# Nanobody mutants against an Actinomycetes isomerase

The target is 2-(1,2-epoxy-1,2-dihydrophenyl)acetyl-CoA isomerase from Actinomycetes.

Target sequence: MATTVDVVDDGCVRTLVMNGPMSLNSLAESTANALHDQIQMAERDENIHAIVLTGAGEHFSAGGDAEGVLSAHGPSDDDAILRFMRAYQRAARAVWESPLPIIAAVSGVAYGGAFNLAIACDLVVCSRSARFCQVFLRRGLVPDFGGAFILPRIVGMQRAKELILLADEIDAVAAYDLGFVNVVVDTPDQARSHAQGLAHRISAESRLAVSLTKKLLHQSASGSFPSALELEALSQTLVLGSDKARSAFEAFRER

Starting nanobody, numbered sequentially along the chain: EVQLVESGGGLVQPGGSLTLSCAASGFTTPIYSMAWYRQAPGKKRELVAGVNSSGYTKYMDSVKGRFTISRDNAKNSVYLQMNSLRAEDTAVYYCAAVTISEDLLIVKYWGQGTLVTVSS

Backbone model:
């Protein structure tokens, strides 16, 4: 019924596949909860070093499933609506705050909350078929999944207002030019394969060093240069004390 | 005018088979997904099987291995082969189709339904 989140592992890379054939992989409350839960499970699994997030088939996701929620709870059940909004917010936080690198593989539609879920990832790979739209105002809604926070930090406030207030659909090339897509490839399968390749490349590095590097990037943007350097020094100290750094240092000394 | 026309319903004995057909017409934008839903008296409408334009399928657990959904993109038609039918499969079966309008709205269309009765 609702879009499921299927798990496919390849070595240390976990691919999370949103699979909802009737709804263009739309994000039901249960879908958001499954995303949150699967990301947390990946974080607890020492064998998983990176996550790829994608949609089944030709599309990433059409975004929130407001019709499905209203059908289940009725249009005036404010408590149920807030509950599914909190599920969306937990999923967005899980992606944004994860210690694991998360790479989006986007093809076809990435609308509304799905657009915002994709750019909450650390890298975005898309195929030429990708179409992005901050569709919220066309549906009488406001941005969710943290989009009003994330988008202007990537493209600047004026471009974010243009995308959100005008709600025009943009293609893969425009998305790359605006800076929220890192790579454009030809086909959906190539987008998934490329994202998995990038995930494997990052997975070759220390899991701790990757996690702390992501944290430095996120937190430095809101602090002062001196406070950024303090977090950097503490993070580097932790990495130098790790088993991986210690083993490399010991191997070097024995030469 | 957009239409979804179901056919193939009827009365069948337990263990029997039926094929449901749904023909879509009047769509001006590509149909992204087609599916079969069913509704038994006093129950909510539930997804039975769905298929997207690339051939990915999804089935409810109780019909896996017994039902097969297929789609002919050229004819904008979807079919449900129902085998090993049981009394609990008795319901009105609805065809559904999903598209995106020119205004980027997701629009779902429903057929009129076709009754399937499994009776000993």
């Amino acid at each position: 019924m609702a879009t499921t989140v299927d798990v496919v592992d390849d070595g240390c890379v976990r691919t999370l596949v949103m699979n909802g054939p009737m709804s263009l992989n739309s994000l039901a409350e249960s879908t958001a909860n499954a995303l949150h839960d699967q990301i947390q499970m990946a974080e607890r699994d020492e064998n998983i070093h990176a996550i790829v997030l994608t949609g089944a088939g030709e599309h990433f996701s059409a975004g929130g499933d407001a019709e499905g929620v209203l059908s289940a709870h009725g249009p005036s059940d404010d408590d149920a609506i807030l509950r599914f909004m909190r599920a969306y917010q937990r999923a967005a936080r899980a992606v944004w705050e994860s210690p694991l690198p998360i790479i989006a593989a986007v093809s076809g539609v990435a609308y509304g909350g799905a657009f915002n879920l994709a750019i909450a990832c650390d890298l975005v790979v898309c195929s030429r078929s990708a179409r992005f739209c901050q569709v919220f105002l066309r549906r009488g809604l406001v941005p969710d999944f943290g989009g009003a926070f994330i988008l202007p930090r990537i493209v600047g406030m004026q471009r974010a207002k243009e995308l959100i207030l005008l709600a025009d659909e943009i293609d893969a090339v425009a998305a790359y030019d605006l800076g929220f897509v890192n790579v454009v490839v030809d086909t959906p399968d190539q987008a998934r394969s490329h994202a998995q390749g990038l995930a494997h490349r990052i997975s070759a590095e220390s899991r701790l060093a990757v996690s702390l590097t992501k944290k430095l990037l996120h937190q430095s943007a809101s602090g002062s240069f001196p406070s950024a350097l303090e977090l950097e020094a503490l993070s580097q100290t932790l990495v130098l004390g790790s088993d991986k750094a210690r083993s490399a240092f010991e191997a070097f000394r024995e030469r | 005018e957009v239409q979804l026309v179901e056919s193939g319903g009827g009365l069948v004995q337990p263990g029997g088979s039926l094929t449901l057909s749904c023909a879509a017409s009047g769509f001006t934008t590509p149909i992204y997904s087609m599916a079969w839903y069913r509704q038994a008296p006093g129950k909510k409408r539930e997804l039975v099987a769905g298929v997207n334009s690339s051939g990915y399928t999804k089935y409810m657990d109780s019909v896996k291995g017994r039902f097969t959904i297929s789609r002919d993109n050229a004819k904008n038609s979807v079919y449900l082969q129902m085998n090993s039918l049981r009394a609990e499969d008795t319901a009105v079966y609805y065809c559904a189709a999903v598209t995106i309008s020119e205004d980027l709205l997701i629009v779902k269309y429903w057929g009129q339904g076709t009754l399937v009765t499994v009776s000993s």

Every structure and outcome here is a computed prediction, not a measurement.

## S53→K

Is the S53→K mutant predicted to bind more tightly or more loosely than the starting nanobody?

Prediction: More loosely. In the binder's CDR2, S53 only grazes target E58. Lysine might seem a good partner for that acid, but the mutant cannot be placed reliably on the target, so its contacts offer no explanation. The start remains the running best.

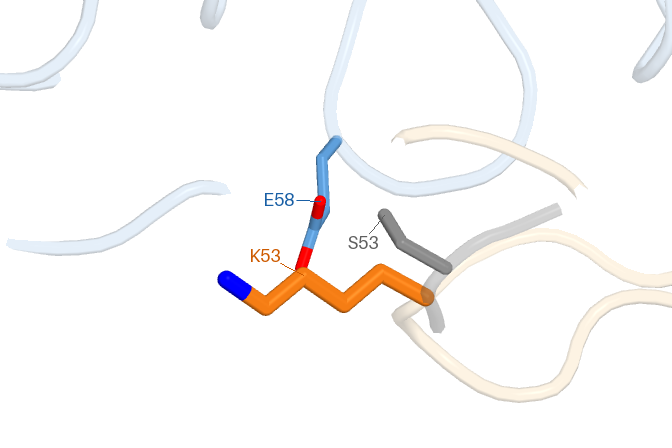
S53→K beside target E58, with the old side chain gray, the new one orange and the target blue. Throughout, dashed lines are the polar contacts of just the one model drawn; only those that persist from model to model count as bonds in the text.

## S33→G

Is the S33→G mutant expected to be a stronger binder?

Prediction: Yes, stronger. S33 in CDR1 hydrogen-bonds to the backbone of target P21 and rests against M22. Glycine gives up the bond and only brushes both residues, while binder L104 gains contact with target Y111. Removing the side chain may let the binder settle more comfortably. This mutant becomes the running best.

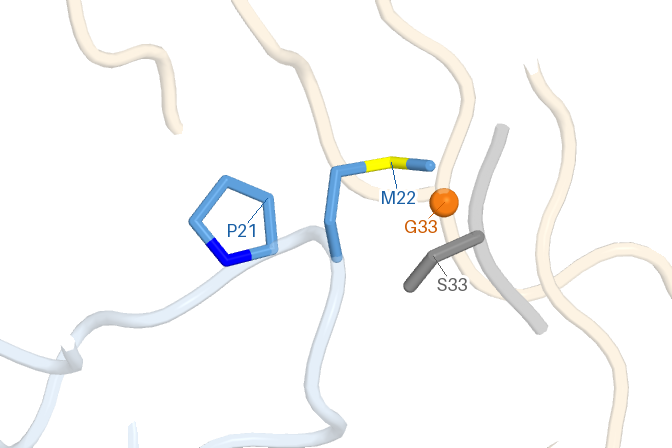
S33→G beside target P21 and M22.

## V98→A

In which direction does V98→A shift predicted affinity?

Prediction: Upward. Both valine and alanine at this CDR3 position touch target M22. Elsewhere, binder K58 loses a hydrogen bond to target T4, and binder I100 loses contact with target Y111. Those losses do not explain the gain, but alanine may leave M22 more room. The replacement is carried forward.

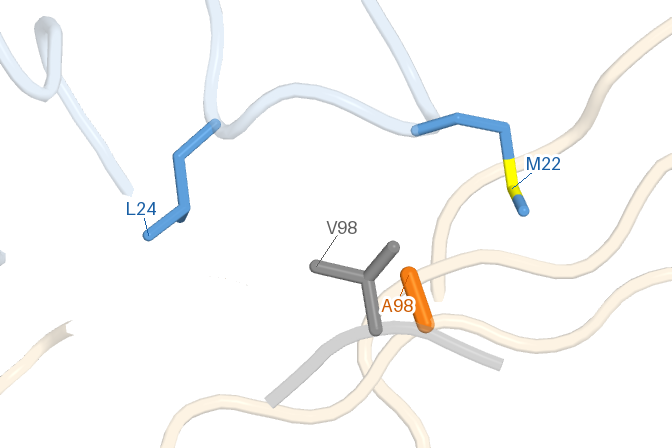
V98→A beside target M22 and L24.

## I106→V

If the binder carries I106→V, does its modelled binding get stronger?

Prediction: No, it stays about the same. Either side chain at this CDR3 position lies against target S23 and L24, so isoleucine's extra carbon appears dispensable. The running best keeps I106.

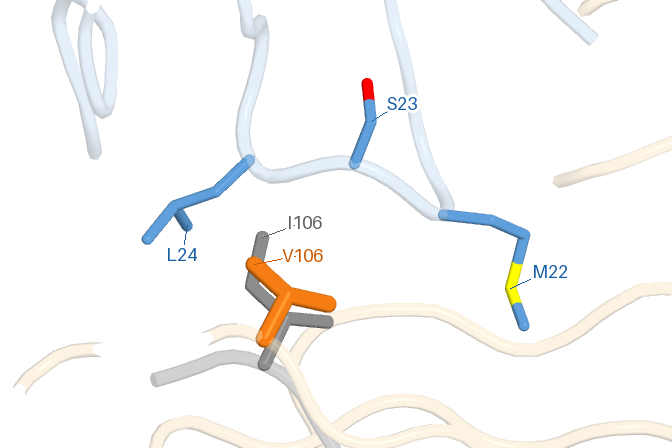
I106→V beside target M22, S23 and L24.

## Y32→Q

Is computed binding better after Y32→Q, or not?

Prediction: Not better; about unchanged. Y32 in CDR1 contacts target P21, L24 and H59. Glutamine keeps L24, gives up P21 and hydrogen-bonds to H59. The polar bond plausibly offsets the loss of the ring's packing. The replacement is not kept.

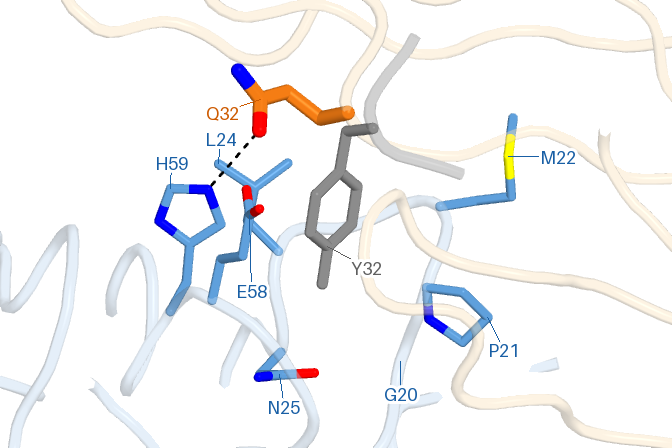
Y32→Q among target residues including P21, L24 and H59.

## N52→S

Does the N52→S mutant retain less predicted affinity than the running best?

Prediction: No, it retains about the same. N52 in CDR2 hydrogen-bonds to the backbone of target A56, whereas serine merely skims G57 and E58. Meanwhile, binder Y32 trades its contacts with target P21 and H59 for contact with M22 and hydrogen bonds to the M22 and L24 backbones, which may compensate. N52 stays.

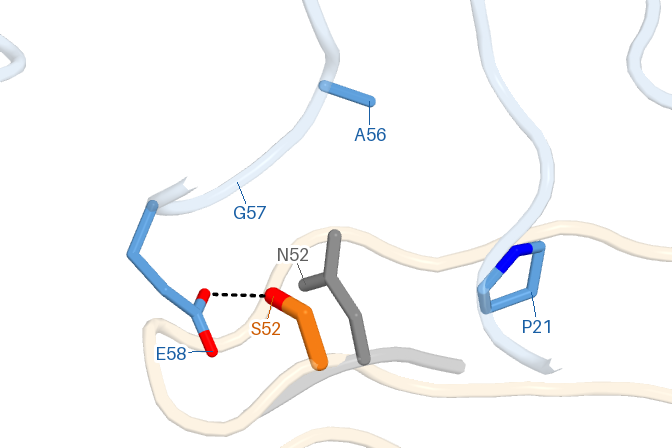
N52→S beside target P21, A56, G57 and E58.

## I106→F

Is the I106→F mutant expected to hold the target more tightly or more loosely than the running best?

Prediction: More loosely. Phenylalanine keeps isoleucine's contact with target L24 but exchanges S23 for A62. Binder Y32 also leaves target P21 and H59 to touch M22 and bond to its backbone. Since valine is tolerated at binder position 106, the likely difficulty is the ring's bulk or shape. I106 stays.

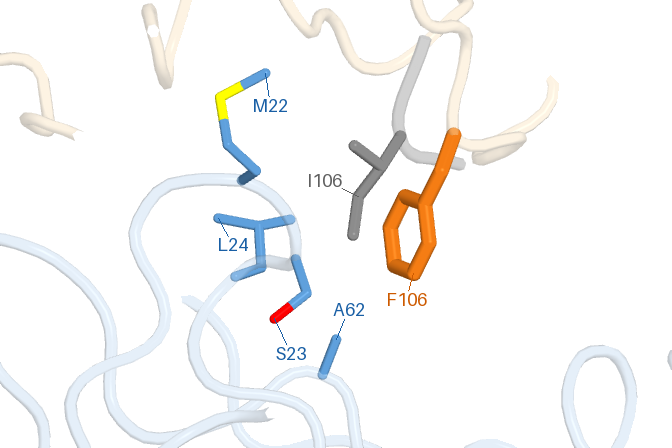
I106→F beside target M22, S23, L24 and A62.

## V51→I

Is the V51→I mutant modelled as a stronger binder?

Prediction: No, it binds about as well. Valine and isoleucine at this CDR2 position both make only marginal contact with target P21, so the added carbon seems to offer the interface little. The running best is unchanged.

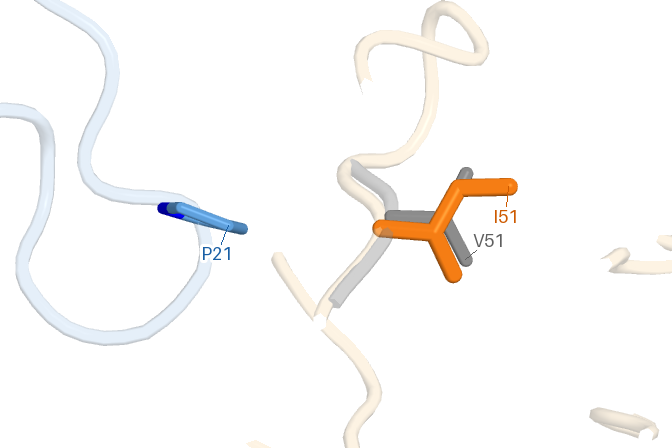
V51→I near target P21.

## Y32→D

Which way does Y32→D move computed affinity?

Prediction: Upward. Aspartate loses tyrosine's contact with target P21, stays against L24 and hydrogen-bonds to H59. Binder L104 also gains contact with target E169. Glutamine makes the same local contacts without a gain, so the bond alone is an unlikely explanation. Aspartate's shorter reach or negative charge may suit the histidine better. This mutant becomes the running best.

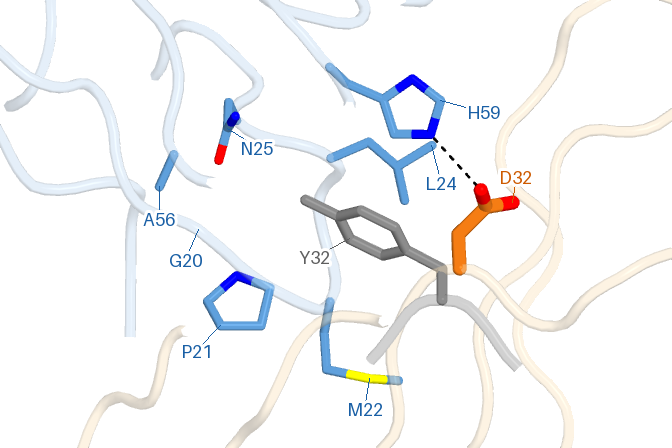
Y32→D among target residues including P21, L24 and H59.

## I100→L

If the binder carries I100→L, is its binding predicted to strengthen?

Prediction: No, it stays about the same. Both isomers at this CDR3 position touch target L24. Leucine also reaches target Y111, but binder L104 loses contact with target E169, perhaps an even trade. I100 is retained.

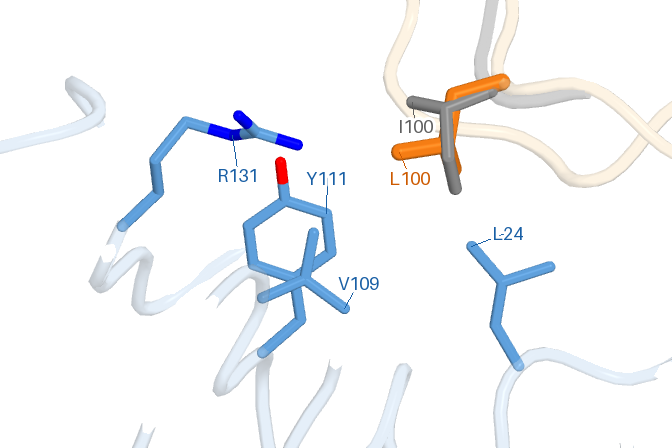
I100→L beside target L24, V109, Y111 and R131.

## K58→N

Is modelled binding better after K58→N, or not?

Prediction: Better, and by a large margin. K58 in CDR2 touches target M1, T4 and P21 and hydrogen-bonds to the backbones of A2 and N19. Asparagine keeps only M1 and P21, and binder K108 loses contact with target M22. The contacts alone do not explain the gain. A short, neutral side chain may cost less to immobilize and shield from water than a long, charged one. The replacement is carried forward.

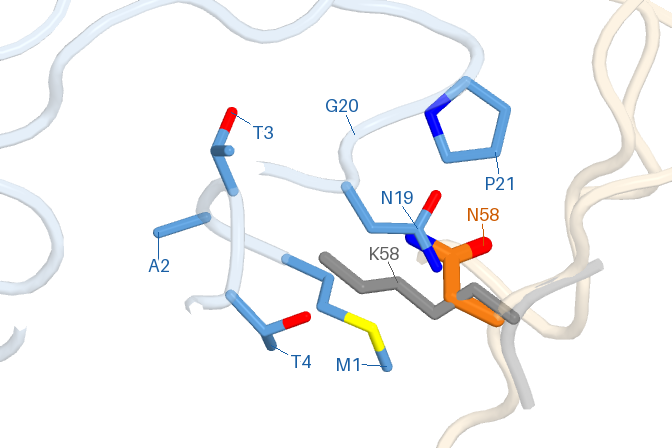
K58→N among target residues including M1, A2, T4, N19 and P21.

## L104→K

Does the L104→K mutant retain less computed affinity than the running best?

Prediction: Yes, far less. L104 in CDR3 nestles among target Y111, C133, V135, R138 and E169, and its backbone hydrogen-bonds to R139. Lysine loses these contacts and brings its positive charge close to that of R139. The binder shifts, and its D32 parts from target L24 and H59.

New contacts form between binder L47 and target M22, binder N58 and target A2, and binder E102 and target R131. They apparently cannot offset the lost hydrophobic packing and the charge repulsion. L104 stays.

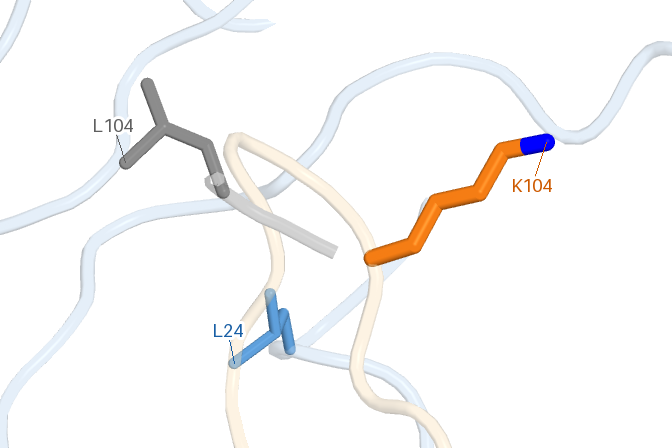
L104→K with target L24, the old binder overlaid on the new pose.

## V51→Y

Is the V51→Y mutant predicted to bind more tightly or more loosely than the running best?

Prediction: Far more loosely. Like valine, tyrosine scarcely reaches target P21. Binder Y56 gains contact with target V17, and binder K108 with target M22, neither of which explains the drop. Since isoleucine is tolerated, the much larger ring may disturb the nanobody's own packing beneath CDR2. V51 is retained.

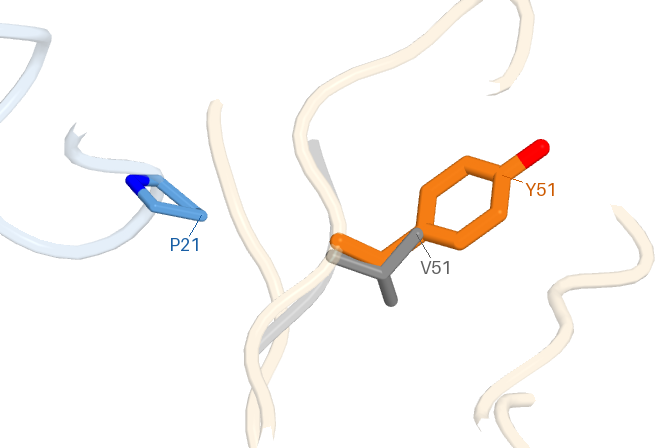
V51→Y near target P21.

## N58→Y

Is the N58→Y mutant expected to be a stronger binder?

Prediction: No, a much weaker one. Tyrosine keeps asparagine's contact with target P21 but loses M1. Binder Y56 gains a hydrogen bond to target D6 and contact with N19, and binder K108 meets target M22. However, binder N52 leaves target P21, and binder S54 loses both its contact with target G57 and its bond to E58. The ring may push CDR2 out of place, consistent with long lysine also faring worse than asparagine. N58 stays.

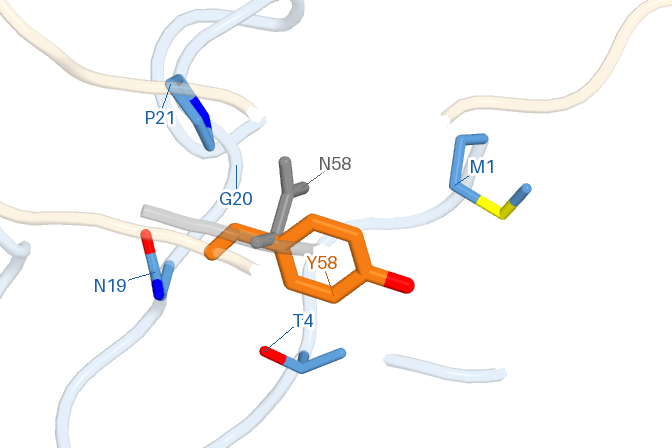
N58→Y beside target M1, T4, N19, G20 and P21.

## Y32→D + S33→G + K58→N + V98→A

The overall best design carries these four replacements. It is predicted to bind far better than the start, and its interface is modelled with confidence.

Final sequence: EVQLVESGGGLVQPGGSLTLSCAASGFTTPIDGMAWYRQAPGKKRELVAGVNSSGYTNYMDSVKGRFTISRDNAKNSVYLQMNSLRAEDTAVYYCAAATISEDLLIVKYWGQGTLVTVSS

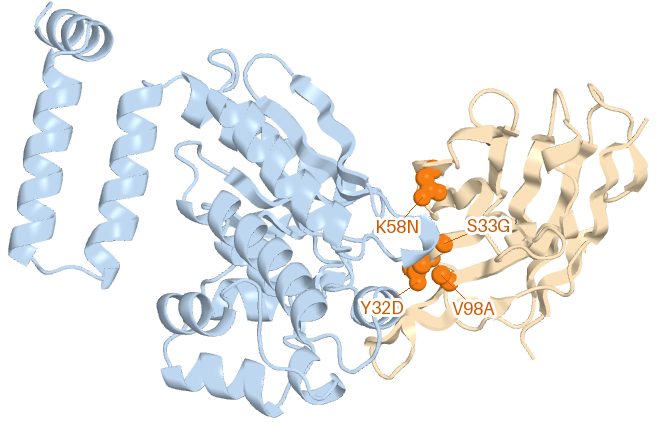
The final complex, with the target pale blue, the binder pale orange and the side chains that differ from the start as orange spheres.

## What this target wants from a binder

The predictions favor compact side chains facing the target's P21 to L24 stretch: glycine at binder position 33, alanine at 98 and especially asparagine at 58. At binder position 32, aspartate outperforms tyrosine and glutamine beside target L24 and H59. In CDR2, N52, S54 and Y56 engage the target's A56 to E58 loop, although serine serves about as well at 52.

In CDR3, the predictions favor aliphatic side chains. Binder L104 fills the patch around target Y111, C133 and V135. Isoleucine or leucine at binder position 100, and isoleucine or valine at 106, cover target L24.

They disfavor lysine at binder positions 53, 58 and 104, and the aromatic rings tried at 51, 58 and 106. Extra contacts are an unreliable guide here, since several replacements give up hydrogen bonds and still improve predicted binding.